User: The target is UPF0102 protein Syn7502_00122, from Cyanophyceae.

Target sequence: MVTAKIRGNQGENLVVQLLKAQGWEILATQWYCPCGELDIVACDRHRLIFVEVKTRSLGNWDEDGALAITKSKQKKLYISALEFLGQYPHLSNLDCRFDVALVNIDKSGIYQLYNYIESAFSAEES

Starting antibody Fv, numbered sequentially along each chain: VH: QVQLVQSGAEVKKPGASVKVSCKAFGYDFEFYILHWVRQAPGQGLEWVGWILMGAPVARYAQKFQGRVTMTRDTSISTAYMELSRLRSDDTAVYYCARGLQMGVGTLKSWGQGTMVTVSS VL: DIQMTQSPSSVSASVGDRVTIACQASQYIGNLLNWYQQRPGKAPQLLIYKASTLASGVPSRFSGSGSGTDFTLTINSLQPEDFATYYCQQSYELPPTFGGGTKLEIK

The two are predicted to dock like this:
Amino acid sequence: MVTAKIRGNQGENLVVQLLKAQGWEILATQWYCPCGELDIVACDRHRLIFVEVKTRSLGNWDEDGALAITKSKQKKLYISALEFLGQYPHLSNLDCRFDVALVNIDKSGIYQLYNYIESAFSAEES
Amino acid sequence: QVQLVQSGAEVKKPGASVKVSCKAFGYDFEFYILHWVRQAPGQGLEWVGWILMGAPVARYAQKFQGRVTMTRDTSISTAYMELSRLRSDDTAVYYCARGLQMGVGTLKSWGQGTMVTVSS
Amino acid sequence: DIQMTQSPSSVSASVGDRVTIACQASQYIGNLLNWYQQRPGKAPQLLIYKASTLASGVPSRFSGSGSGTDFTLTINSLQPEDFATYYCQQSYELPPTFGGGTKLEIK
């Protein structure tokens, strides 16, 4: 129980550091709202990204890990992003994207990025 | 076709409450923020607040805090604005307006307006 | 709150004229400035968003420009249906705020 939460937090911290190394500005982590939680919110000059982080032990992944985000979870992430933009409307200028980061813990207990999926699902406009 | 249809005109006495409805057509109601904006006769536009249609979250302009409540019923695609302790200076046309999806502060689609008259 | 100042408050013009309307924000708002048209007795209609992007279905005689604090709406070759009140609105921070309006009247 505590171990699962610690693994999730460490996985998120790894992704934060990797995003910073690539020049992303971190706007929020574990951003909580009534509908759900946004793991990482980051921006650059042109883009605003919402990154969902999944952390698992070595050997538990398949290529469908990001594709296993349910439509219900996608909806909650989308609505949470709308609430974020509703509170910080100056960010509405940026191109929004939903990404998924898959993090493994190897046998030595080292956290490693297994895969990073840009635009794992899209925001649709009506 | 996106359409917002509001409830009919209301005449109220000072101290009463009014509840205006806004029924949405032609889009996925839960994926948008809906704004309420009012216009006193012969005056400009004034933002009242917004409600997130997919979650129970609303934000109100400071001057209405404590007097306004925004709610929604997702089963009938309808938003509500209730304004209490009415005063004569609350006389206005009240509009609902849908934001752009991620351009949340840009008011793309507007209801026809609901005239609320407060007179003693 | 960000104050939005429109000028002029009214303009008299003829069909075929070119009209410009100015909008100034009390602080930096980037390009998050919208323009609305309101005909008498009608709801406002979105004309332009992000300072210069025409909304769907808006005639190309409408254009917007500016960034930061100073913005302009231009109407080229006025048509009879363009006589209305025009509002700017910032979407940079809460609360969204509107300019006082510019009434465009037939000469």

Expert: The structures and binding effects described here, however plausible, are computed rather than measured.

User: The first step is VH F31M, VH L52R and VL S91Y. VH F31 rests against target K75 and Y78, VH L52 against target I79, L82 and E83, and VL S91 grazes target P89 and H90. Do these mutations strengthen or weaken the complex?

Expert: They are predicted to weaken it greatly. No reliable pose emerges, so the new contacts are unknown. Arginine may be costly beside the hydrophobic target I79 and L82, though no mutation is tested alone. The starting design remains the incumbent.

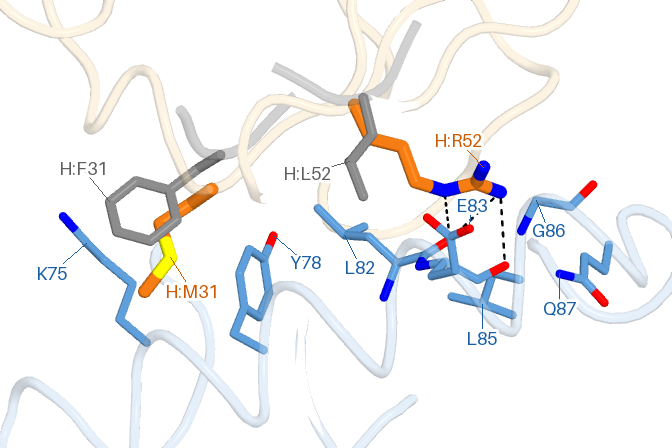
VH L52R and F31M near target K75, Y78, L82 and E83, with old side chains gray, new ones orange and target residues blue. The close-ups each come from a single predicted structure, whose polar contacts are dashed; the description keeps to bonds found in a majority of the models.

User: Next come VH F31I, R59N and Q101M. VH F31 contacts target K75 and Y78, VH R59 meets target Q87, and VH Q101 hydrogen-bonds to target Y78 and the backbone of E124 and E125. Are these tolerated without loss of affinity?

Expert: No, much predicted affinity is lost. VH I31 keeps the same partners, VH N59 has none, and VH M101 lies against target Y78, L82, C96 and F98. The pose shifts: VH D28 gains a salt bridge to target K75, but VH M102 leaves target L82 and L85. The lost hydrogen bonds and displaced packing may outweigh the gains.

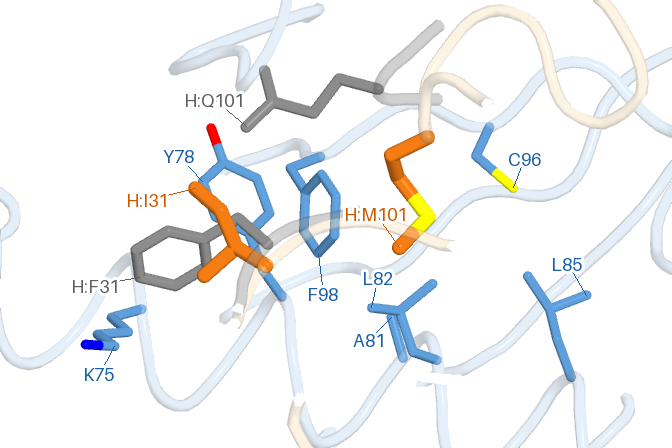
VH Q101M and F31I near target K75, Y78, L82 and F98, with the old binder laid onto the new pose.

User: Take VH L52R, V57N and R98S. VH L52 covers target I79, L82 and E83, VH V57 contacts target P34 and E83, and VH R98 hydrogen-bonds to target S126. Would this variant bind any differently from the incumbent?

Expert: Yes, far more weakly by prediction, with no dependable pose. Making two hydrophobic contact residues polar is a plausible cause.

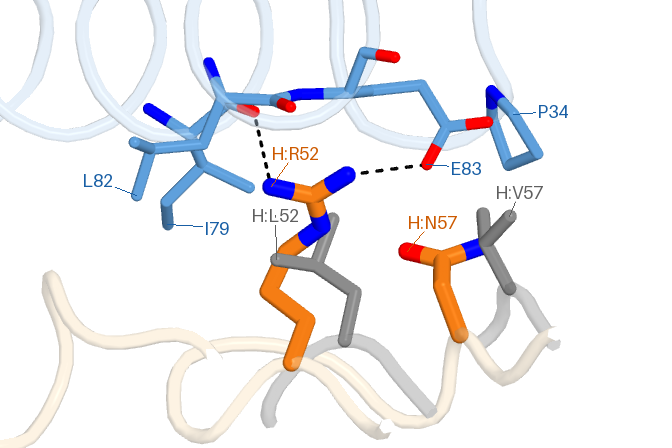
VH L52R and V57N beside target P34, I79, L82 and E83.

User: Now VH F31L and VL L94Y. VH F31 sits against target K75 and Y78, while VL L94 only brushes target G86 and P89. Which direction does affinity move?

Expert: Upward in the prediction, making this the incumbent. VH L31 keeps both partners and adds target I79. VL Y94 lies against target G86 and P89 and hydrogen-bonds to that glycine's backbone. Elsewhere, VH D28, VH P56 and VL L32 pick up target K75, P34 and S92 respectively, while VH M102 loses target L85. Leucine may fit the helix better, and tyrosine probably reaches backbone that glycine leaves exposed. Either could supply the gain.

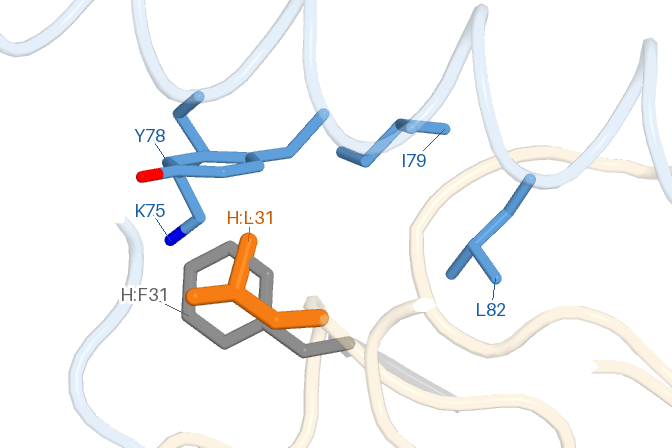
VH F31L beside target K75, Y78, I79 and L82.

User: The next step combines VH G54S, VH R59G and VL Y94L. VH G54 skims target I79, VH R59 now skims target G86, and VL Y94 holds target G86 and P89. Does this variant bind less well than the incumbent?

Expert: Yes, it is predicted to bind far less well, and cannot be placed reliably. Losing the tyrosine's hydrogen bond probably contributes, and exchanging glycines may alter the shape of CDR-H2.

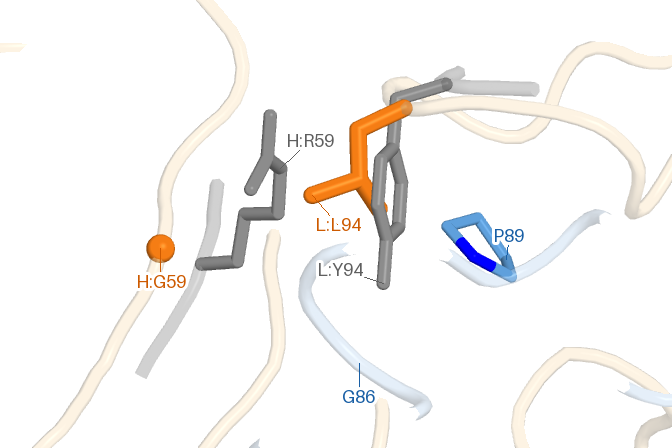
VL Y94L and VH R59G near target G86 and P89.

User: Consider VH G26R, VH R59K and VL Y94R. VH G26 and R59 lightly touch target S126 and G86 respectively, and VL Y94 engages target G86 and P89. Might binding be poorer?

Expert: Yes, poorer binding is expected. Neither new VH residue makes steady contact. VL R94 keeps the hydrogen bond to target G86 but loses the packing, suggesting that the ring itself matters. The salt bridge from VL K50 to target D95 also goes.

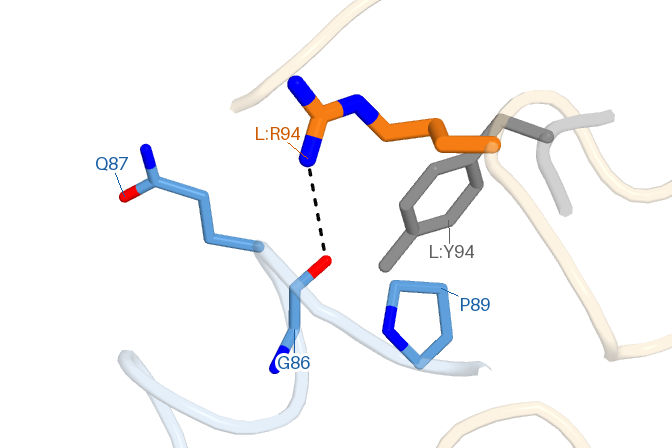
VL Y94R beside target G86, Q87 and P89.

User: What about VL N31H, L32R and S91W? VL L32 lies against target H90, S92 and N93, while VL N31 grazes target N93 and VL S91 grazes target P89. Is the complex strengthened or weakened?

Expert: Greatly weakened, as modelled. VL H31 stays marginal, VL W91 meets target P89, and VL R32 trades target S92 for a hydrogen bond to the backbone of target H90. VH P56 loses target P34, but other contacts form, so the contacts do not readily explain so large a drop.

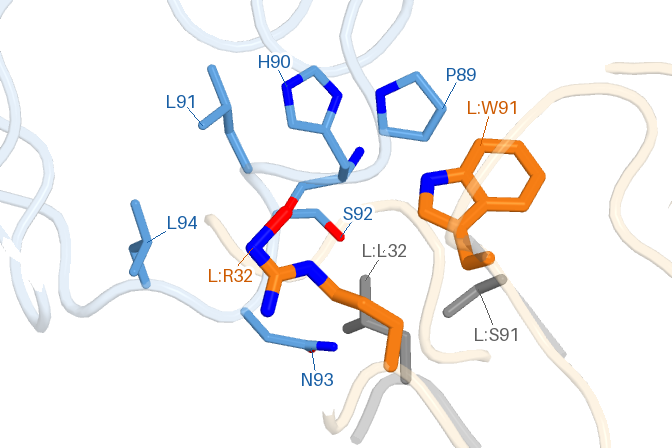
VL L32R and S91W near target P89, H90, S92 and N93.

User: Next are VH A55F, R59L and R98Y. The old contacts are all faint: VH A55 with target C35, I79 and E83, VH R59 with target G86, and VH R98 with target S126. Are the mutations tolerated?

Expert: No, computed affinity falls sharply, and no trustworthy pose remains. Phenylalanine may be too bulky for the alanine's space, although removing two arginines could also matter.

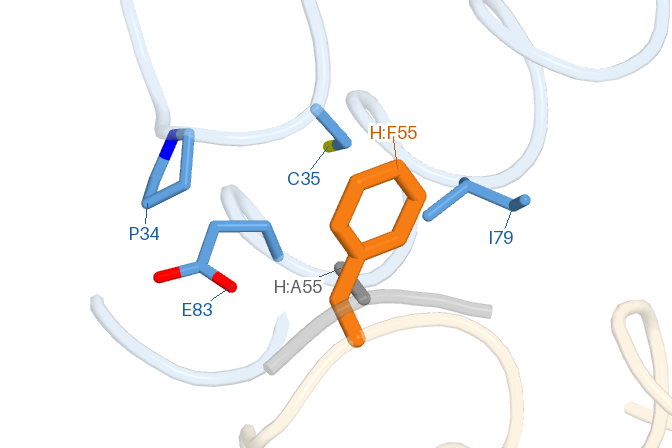
VH A55F near target P34, C35, I79 and E83.

User: Now VH Q101G, VH M102F and VL G30N. In the incumbent, VH Q101 contacts target A123, VH M102 contacts target Y78 and C96, and VL G30 has no steady partner. Would binding be any different?

Expert: Yes, it is predicted to be stronger, and this becomes the incumbent. VH F102 nestles among target Y78, A81, L82, L85, C96, F98 and A123. VH G101 only brushes target Y78 and L82, as VL N30 does target N93. The rigid ring probably fills this hydrophobic pocket better than methionine, perhaps with room made by the neighbouring glycine, but their contributions are not separated.

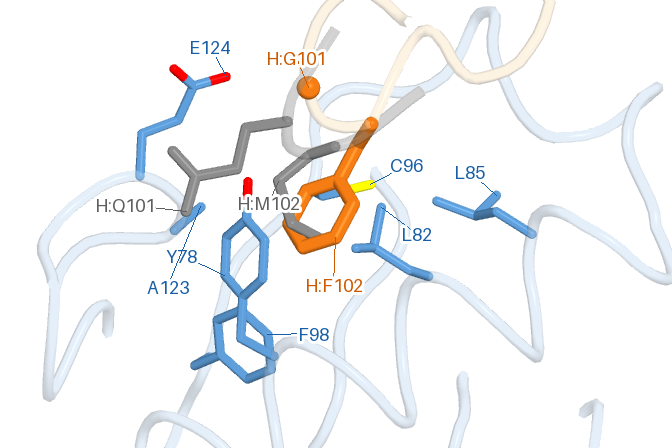
VH M102F and Q101G among target Y78, L82, L85, C96, F98 and A123.

User: Then come VH G103L, VH K108A and VL E93D. Neither VH residue has a steady partner, and VL E93 skims target P89. Which way does affinity move?

Expert: Nowhere much; predicted affinity stays about level, and the incumbent stands. VH L103 reaches target S92 and VL K50 hydrogen-bonds to the backbone of target N93, while VH A108 and VL D93 add nothing. These extra contacts may be too peripheral to help.

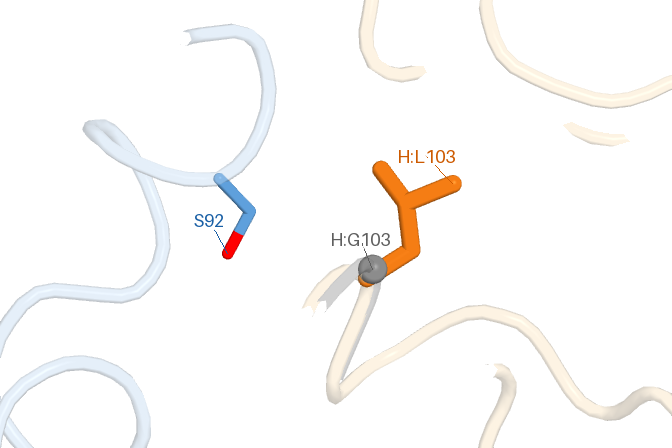
VH G103L beside target S92.

User: Take VH L52F, G101R and F102I. VH L52 rests on target I79, L82 and E83, VH G101 grazes target Y78 and L82, and VH F102 fills the pocket. Does this variant bind less well?

Expert: Yes, far less well by prediction, with no credible pose. Isoleucine may underfill the pocket, while the two larger residues could crowd the target helix.

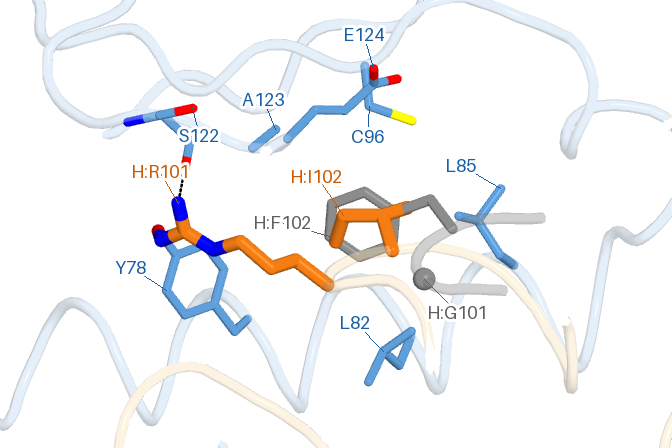
VH F102I and G101R near target Y78, L82, L85 and C96.

User: This step is VH G54L and V57A. VH G54 brushes target C35 and I79, and VH V57 sits against target P34 and E83. Might it be expected to bind more poorly?

Expert: Yes, weaker binding is expected. VH L54 finds no steady partner, and VH A57 loses target P34 and scarcely reaches E83. Trimming the valine probably removes useful packing that the leucine does not replace.

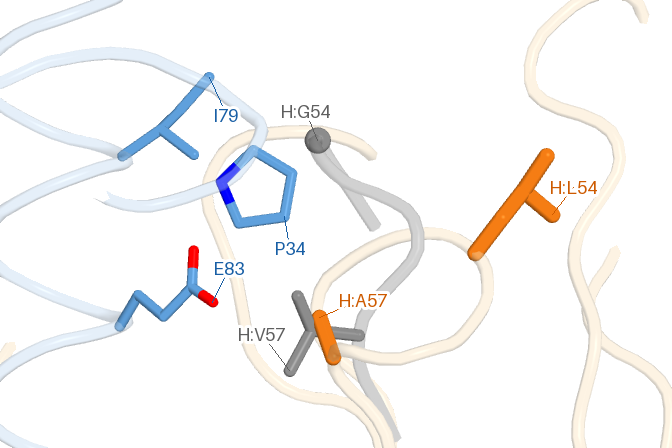
VH V57A and G54L near target P34, I79 and E83.

User: Consider VH L31D, VH A55G and VL Y94L. VH L31 contacts target K75, Y78 and I79, VH A55 skims target C35, I79 and E83, and VL Y94 holds target G86 and P89. Do these strengthen or weaken the complex?

Expert: They weaken the modelled complex. VH D31 forms a salt bridge with target K75, but gives up the packing and sits near the like-charged target E124. VH G55 and VL L94 make only glancing contact. Other contacts come and go, but charge repulsion and the lost tyrosine are likely costs.

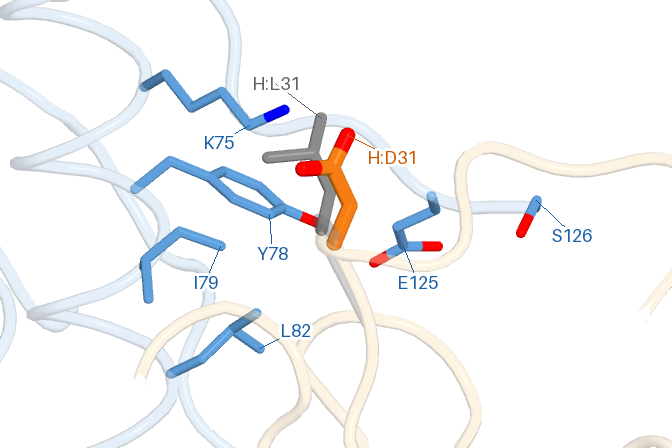
VH L31D near target K75, Y78, I79 and L82.

User: Now VH F102G, VL L32R and VL Y94N. VH F102 occupies the pocket, VL L32 lies on target H90, S92 and N93, and VL Y94 on target G86 and P89. Are these tolerated without loss of affinity?

Expert: No, the predicted loss is large, and the pose is unresolved. Glycine would leave the pocket empty, and both VL mutations probably sacrifice packing too.

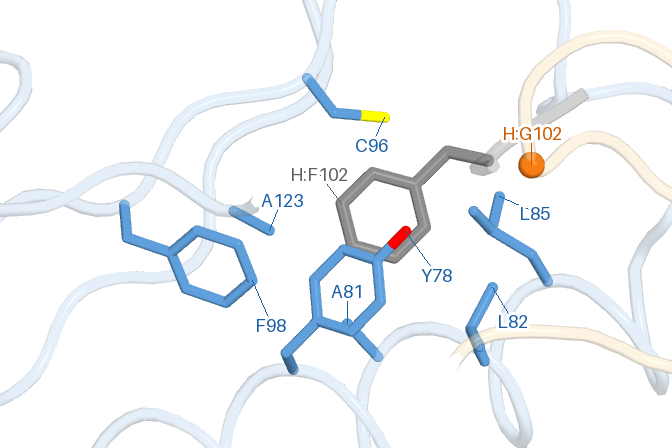
VH F102G amid target Y78, L82, L85, C96 and F98.

User: Which design is best overall?

Expert: The incumbent carrying VH F31L, Q101G and M102F with VL G30N and L94Y. It is predicted to bind far better than the start, with a confidently modelled interface.

Its sequence: VH: QVQLVQSGAEVKKPGASVKVSCKAFGYDFELYILHWVRQAPGQGLEWVGWILMGAPVARYAQKFQGRVTMTRDTSISTAYMELSRLRSDDTAVYYCARGLGFGVGTLKSWGQGTMVTVSS VL: DIQMTQSPSSVSASVGDRVTIACQASQYINNLLNWYQQRPGKAPQLLIYKASTLASGVPSRFSGSGSGTDFTLTINSLQPEDFATYYCQQSYEYPPTFGGGTKLEIK

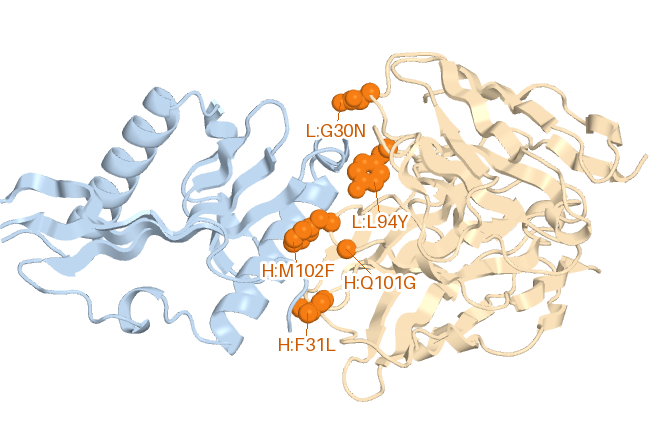
The final complex, with the target pale blue, the binder pale orange and side chains that differ from the start as orange spheres.

User: What does this target want from a binder?

Expert: The predictions favor fitted hydrophobic contact along the target helix from K75 to G86: phenylalanine at VH 102 in the pocket, with glycine beside it at VH 101, leucines at VH 31 and 52, and valine at VH 57. They also favor tyrosine at VL 94, offering both a ring and a hydrogen bond, and leucine at VL 32. Around these, VH D28 and E30 pair with target K75, and VL K50 with target D95.

They disfavor variants that put charge at VH 31, VH 52 or VL 32, add bulk at VH 52, 54 or 55, shrink VH 57 or 102, or replace VL Y94. Because the mutations come in groups, each single-position preference remains an inference.